# Substitutions in a minibinder against GreA

The binder covers a surface of strands and loops on transcription elongation factor GreA from Katanobacteria. Prolines and other nonpolar side chains line much of this surface, with acidic residues and lysines around them.

Target sequence: MYIKDKNEKVMLTKEGLEELKRELQELIDVKRPEVVTKISVARDMGDLSENAAYVSARDQQAFIEGRISELEDIIKKAVVSTGVSSGGIVSVGSKIRVHVDGGEEEYIVVGAPEADPKEGKISHESPLGNALVGKKVGDKVEIEAPMGKLVYTILSVS

Starting binder, 65 residues: DEEERRARRAVEEIYDAYRRLSADEFYELVERLSAELSSRRNRRELWRVVLLMPLPPDPAERRRR

The two are predicted to dock like this:
Amino acid sequence: MYIKDKNEKVMLTKEGLEELKRELQELIDVKRPEVVTKISVARDMGDLSENAAYVSARDQQAFIEGRISELEDIIKKAVVSTGVSSGGIVSVGSKIRVHVDGGEEEYIVVGAPEADPKEGKISHESPLGNALVGKKVGDKVEIEAPMGKLVYTILSVS
Amino acid sequence: DEEERRARRAVEEIYDAYRRLSADEFYELVERLSAELSSRRNRRELWRVVLLMPLPPDPAERRRR
Repeated sequence: MYIKDKNEKVMLTKEGLEELKRELQELIDVKRPEVVTKISVARDMGDLSENAAYVSARDQQAFIEGRISELEDIIKKAVVSTGVSSGGIVSVGSKIRVHVDGGEEEYIVVGAPEADPKEGKISHESPLGNALVGKKVGDKVEIEAPMGKLVYTILSVS
Repeated sequence: DEEERRARRAVEEIYDAYRRLSADEFYELVERLSAELSSRRNRRELWRVVLLMPLPPDPAERRRR
């Protein structure tokens, strides 16, 4: 069975959605006006150095407008998950504790746009996140690595 | 401990790099960092961190186009 393209929904935590909204607001309120001003100033001068500044400012504008458009689309398509599920099944929003290699690790499974592995927020699309979604307490998850298999045991889901 | 410090630096480098590198560059970096670690335990720890990263599609498939 081959399913390449699913749907346009974007799974997010509540906190992740709020952070994306804050980023969008900053782009609209601060970054966009700043770059528009830079372009206007560079155009008015019309010299060699202003030509380079004009090109740079236009590149910045394209990036800012592209990011704004992207964030608006993500927010429009967002489906907020509380992470609470009957039976303790891992889903987007779940906080999980696992045992691996004699230690315990704690992660929050999040949507791809809000992933921050260093802070313990792993995307449901990462190798570990993908393997954990749908599992529950007591399940063992094996992931292949070059120096051998890594075995995670789910200790808790909340 | 000198080995422990090297292991922590390797992990920090992975966290800093995954957003900026192509898949080939990222895995090449991981192999380099792994080779610098003498402890099997530290190499396993490095790879546990690698598994937290979103992995891009197979680069070979992408380059065919």

Every structure here is computed, and every gain, loss or tie in binding is an estimate rather than a measurement. Each mutant is compared with the parent sequence, the best design up to that point.

## Helix 3 of the binder

Mutant: p.Arg48Asn; predicted classification: strongly affinity-reducing. In the parent sequence, binder Arg48 lies against target Val100 and Leu150 and forms a salt bridge with target Asp101. Asparagine has neither the reach nor the charge to copy this, but the mutant cannot be placed reliably on the target, so its contacts are unknown.

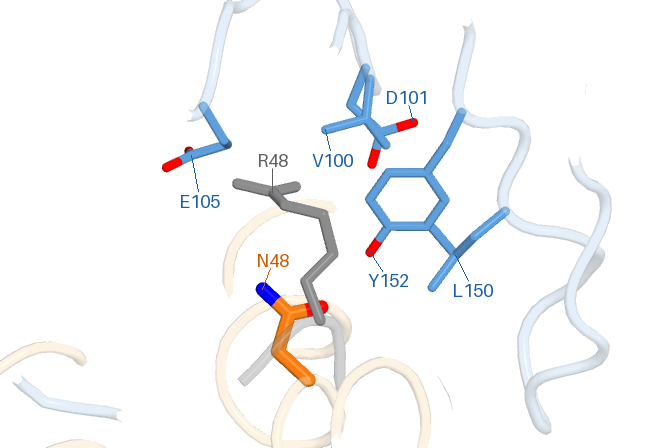
The p.Arg48Asn mutant laid onto the parent's pose near target Val100, Asp101 and Leu150, with the old side chain gray, the new one orange and target residues blue. The close-ups each come from a single predicted structure, whose polar contacts are dashed; the text goes by what most predictions agree on, which may be fewer bonds.

As for p.Arg48Leu, the binder ends up binding far worse in the prediction. Leucine keeps the contact with target Leu150 but loses Val100 and the Asp101 salt bridge. Binder Arg40 and Arg44 also lose hydrogen bonds to the target backbone, and binder Leu52 leaves target Leu128. Both substitutions suggest that position 48 benefits from arginine's combination of a long nonpolar stem and a charged tip.

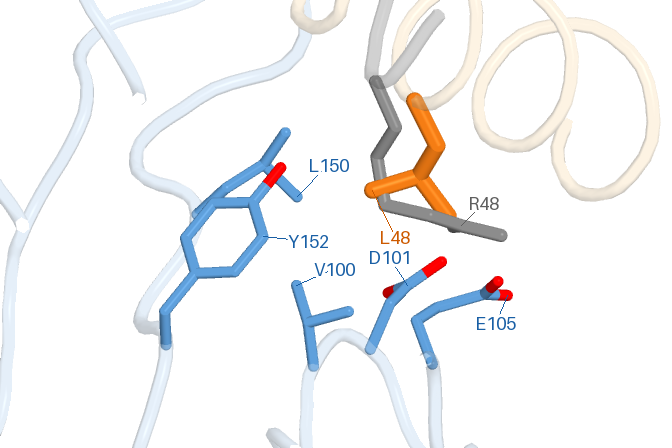
The p.Arg48Leu substitution beside target Val100, Asp101 and Leu150.

For p.Leu52Phe, predicted binding to the target is lower. Binder Leu52 sits against target Tyr107, Ile122 and Leu128. Phenylalanine retains these partners, adds Pro117 and Gly120, and hydrogen-bonds through its backbone to Ser123 and Ser126. However, the pose shifts: binder Tyr18 leaves target Pro117, Arg48 leaves target Val100, and binder Glu45 approaches the like-charged target Glu105. The ring probably fits only by displacing the binder, at a cost the new contacts do not repay.

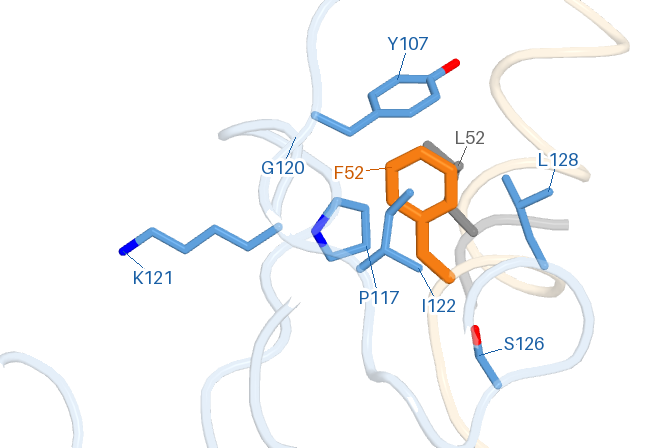
The p.Leu52Phe substitution among target Tyr107, Pro117, Ile122 and Leu128.

The computed verdict on p.Leu51Asn is essentially unchanged binding. Like leucine, asparagine touches target Pro127 and Ile143 and keeps a backbone-to-backbone hydrogen bond with target Leu128. That bond needs no particular side chain, which may explain the tolerance. Binder Arg48 loses its salt bridge to target Asp101 here, so that bridge alone seems not to account for its importance.

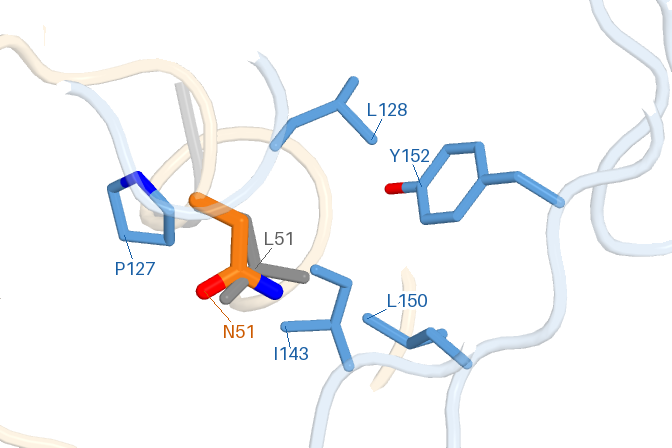
The p.Leu51Asn substitution beside target Pro127, Leu128 and Ile143.

Predicted binding verdict, p.Arg43Phe in the binder: steady. Arginine only grazes target Met147, whereas phenylalanine rests against both Pro146 and Met147. The ring suits these nonpolar partners, yet the added contact brings no evident benefit. The starting design remains the parent sequence.

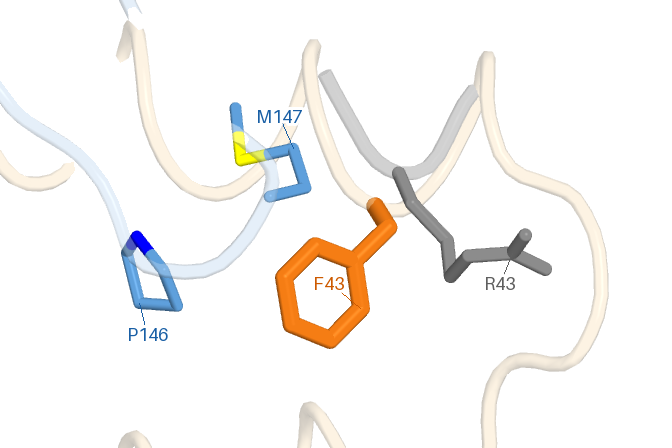
The p.Arg43Phe substitution beside target Pro146 and Met147.

## The loop after helix 3

Mutant: p.Pro54Asp; predicted classification: affinity-enhancing. Proline just brushes target Ser126, while aspartate settles against target Ser123 and Glu125. Binder Arg43 and Arg44 gain contacts with target Met147, although binder Met53 loses target Pro117. A short polar side chain plausibly suits this serine-rich spot well enough to offset the like charge of Glu125. The substitution is carried forward.

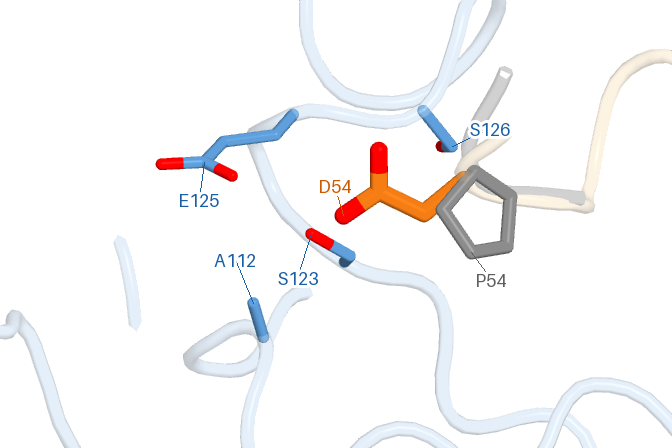
The p.Pro54Asp substitution near target Ser123, Glu125 and Ser126.

As for p.Asp54Trp, the binder is expected to bind far worse. Tryptophan hydrogen-bonds to target Glu125 and lies against Glu125 and Ser126, but gives up aspartate's contact with Ser123. Binder Met53 regains target Pro117, and the salt bridge from binder Arg48 to target Asp101 disappears. The bulky ring may seat the binder less well, though these contacts do not fully explain so large a drop.

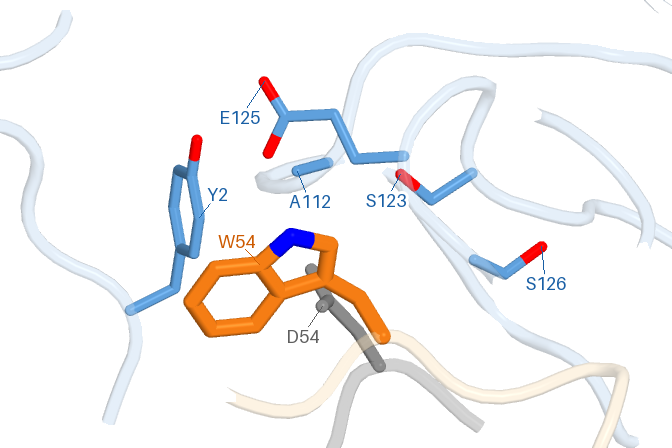
The p.Asp54Trp substitution near target Ser123, Glu125 and Ser126.

## Helix 1 and the target's Pro117 loop

For p.Arg19Val, modelled binding to the target is steady. Binder Arg19 donates a hydrogen bond to the backbone of target Ala115, and valine makes no lasting contact. Such a bond probably competes with water and adds little.

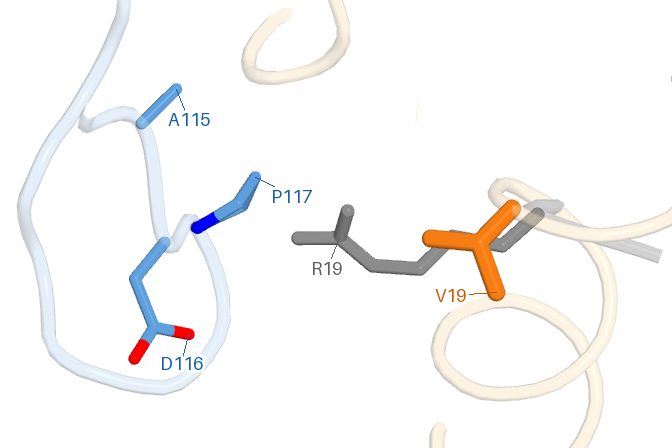
The p.Arg19Val substitution beside target Ala115, Asp116 and Pro117.

The computed verdict on p.Tyr15Gln is greatly reduced binding. Binder Tyr15 covers target Pro117 and Lys118, while glutamine keeps only Lys118. Binder Asp16 gains a salt bridge with that lysine and Arg44 touches target Leu150, but Arg48 loses its bridge to target Asp101. Aromatic rings stack well on proline, and losing that flat surface is a likely cause.

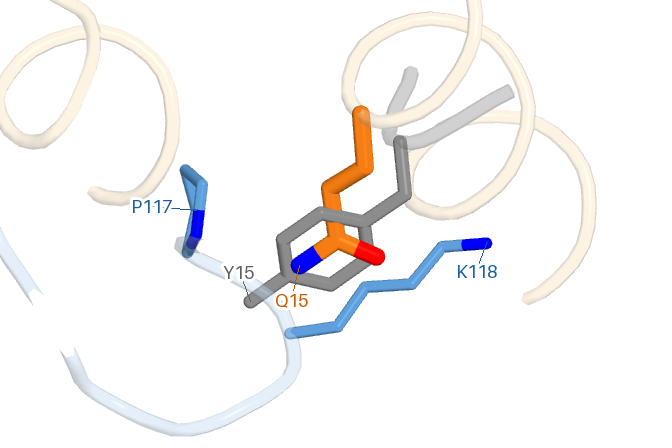
The p.Tyr15Gln substitution beside target Pro117 and Lys118.

## The binder's C-terminal loop and helix 4

Predicted binding verdict, p.Asp54Lys in the binder: worsened. Lysine might seem a natural partner for target Glu125, yet it forms no persistent contact, and aspartate's hold on Ser123 and Glu125 is lost. New contacts from binder Arg40 to target Met147 and binder Met53 to target Pro117 do not compensate. Across proline, aspartate, tryptophan and lysine, a compact polar fit appears to matter more than opposite charge.

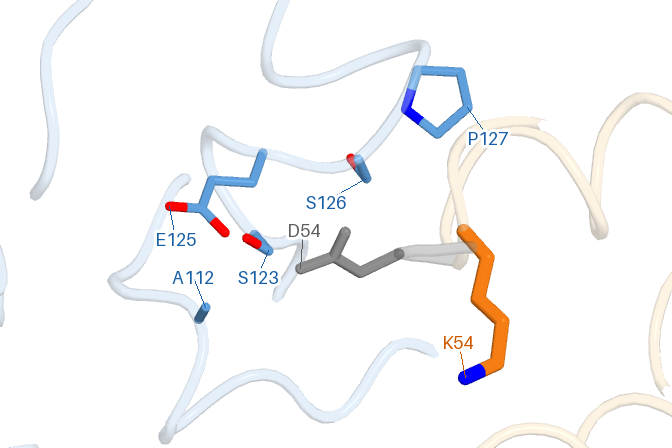
The p.Asp54Lys substitution near target Ser123, Glu125 and Ser126.

Mutant: p.Glu61Ala; predicted classification: affinity-neutral. Binder Glu61, in helix 4, only skims target Glu144, and alanine has no regular partner. Binder Met53 recovers target Pro117, but neither this nor removing a marginal acid-to-acid encounter makes a noticeable difference.

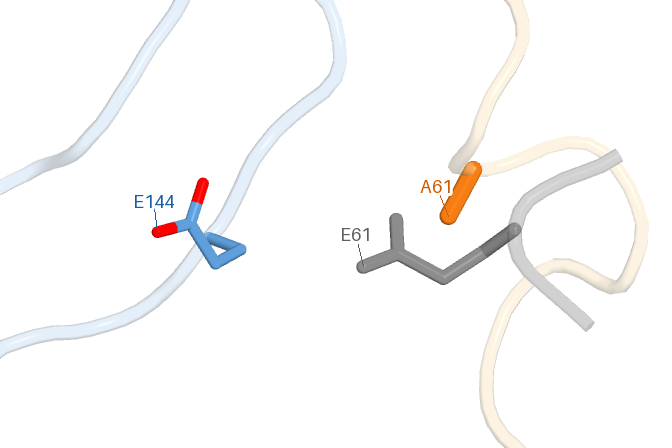
The p.Glu61Ala substitution near target Glu144.

As for p.Pro56Ser, the binder ends up binding better in the prediction. Neither residue stays in contact with the target, so the contacts do not explain the gain. Serine may let this proline-rich binder loop adopt a more suitable shape, but that is conjecture. It joins Asp54 in the parent sequence.

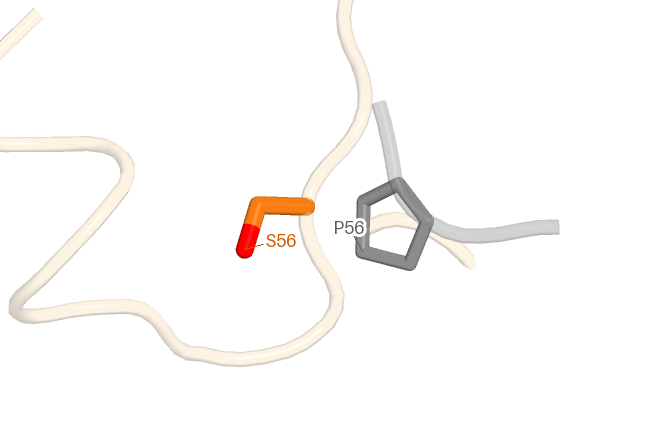
The p.Pro56Ser substitution, with the old binder laid onto the new pose and no target residue close enough to draw.

## The binder's N-terminus, helix 3 and loop

For p.Glu2Ala, predicted binding to the target is steady. Neither side chain engages the target from this position at the start of helix 1, so the lost charge presumably matters little.

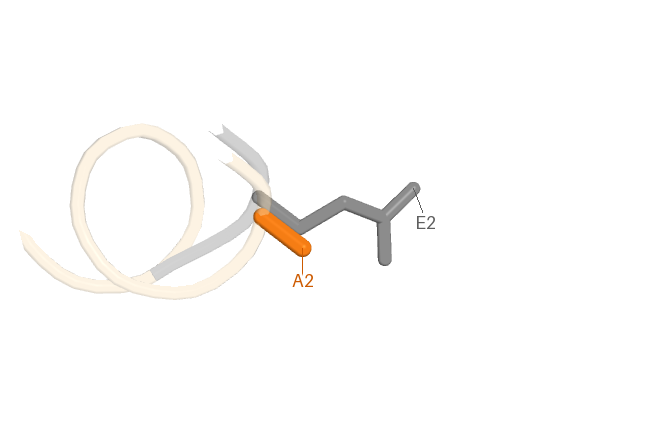
The p.Glu2Ala substitution, with no target residue close enough to draw.

The computed verdict on p.Leu46Phe is about the same binding. Position 46 in helix 3 makes no sustained target contact with either side chain. Its neighbors adjust, with no net effect: binder Arg44, Trp47 and Leu52 pick up target Leu150, Ala145 and Leu128, respectively, while Arg48 lies less closely against target Asp101.

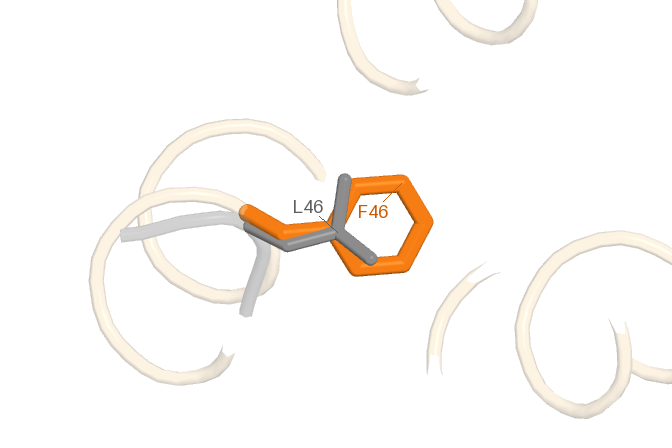
The p.Leu46Phe substitution, with no target residue close enough to draw.

Predicted binding verdict, p.Asp1Gly in the binder: steady. The first residue stays clear of the target in both forms. Binder Glu12 loses its salt bridge with target Lys118, which suggests that this pair is dispensable.

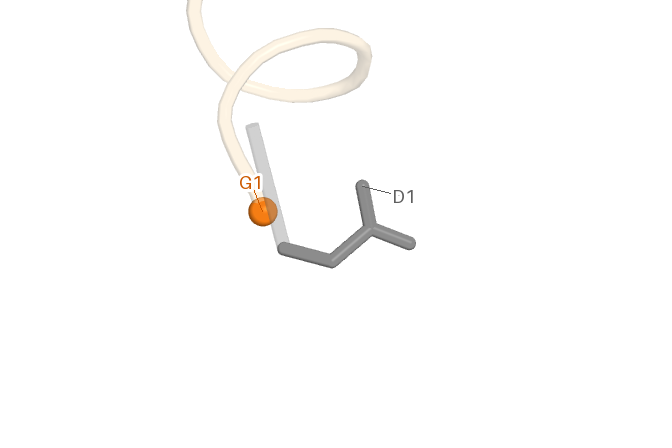
The p.Asp1Gly substitution, with no target residue close enough to draw.

Mutant: p.Pro57Glu; predicted classification: affinity-neutral. Proline has no lasting partner, and glutamate lightly touches target Ala112 and Pro113. Binder Ser56 gains a hydrogen bond to target Glu125, and binder Glu61 and Arg64 reach target Glu70 and Phe63, respectively, while the bridge from binder Glu12 to target Lys118 is lost. The extra contacts bring no clear advantage, and the parent sequence stands.

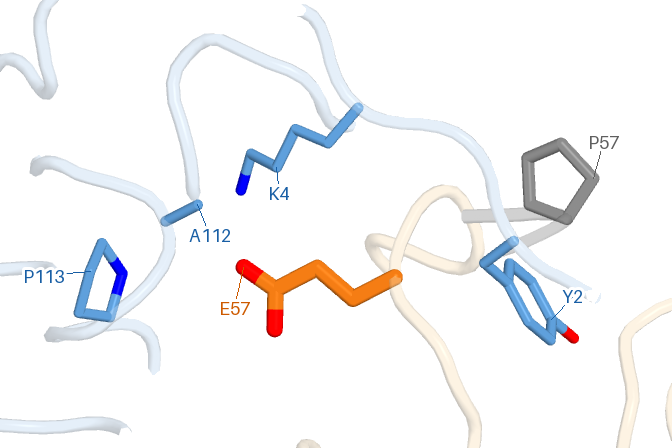
The p.Pro57Glu substitution near target Ala112 and Pro113, with the old binder laid onto the new pose.

## The assembled interface

The best design is p.Pro54Asp + p.Pro56Ser. It is predicted to bind better than the starting design, and its interface is modelled with confidence.

Final sequence: DEEERRARRAVEEIYDAYRRLSADEFYELVERLSAELSSRRNRRELWRVVLLMDLSPDPAERRRR

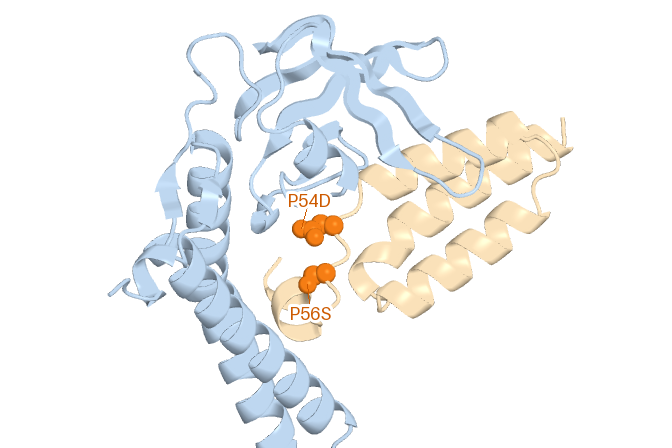
The whole final complex, with the target pale blue, the binder pale orange and the side chains from p.Pro54Asp + p.Pro56Ser as orange spheres.

The predictions favor an aromatic residue at binder position 15, over target Pro117 and Lys118, and arginine at 48, spanning target Val100 and Leu150 and the acids Asp101 and Glu105. At 52 they prefer leucine to a larger ring against target Tyr107 and Ile122. At 54 they favor aspartate, which in the final model hydrogen-bonds to target Ser123, and at 56 serine over proline, for reasons that remain unclear.

Binder Tyr18 on target Pro117, and binder Arg40, Arg44 and Trp47 along target Pro146 to Lys149, also form part of the interface but are not tested by substitution. Position 51 accepts leucine or asparagine with its backbone bond to target Leu128 intact, and positions 19, 43 and 61 tolerate the changes tried. The predictions argue against shortening and neutralizing Arg48, removing the ring at 15, adding bulk at 52 or 54, and choosing lysine at 54 simply because a target acid lies nearby.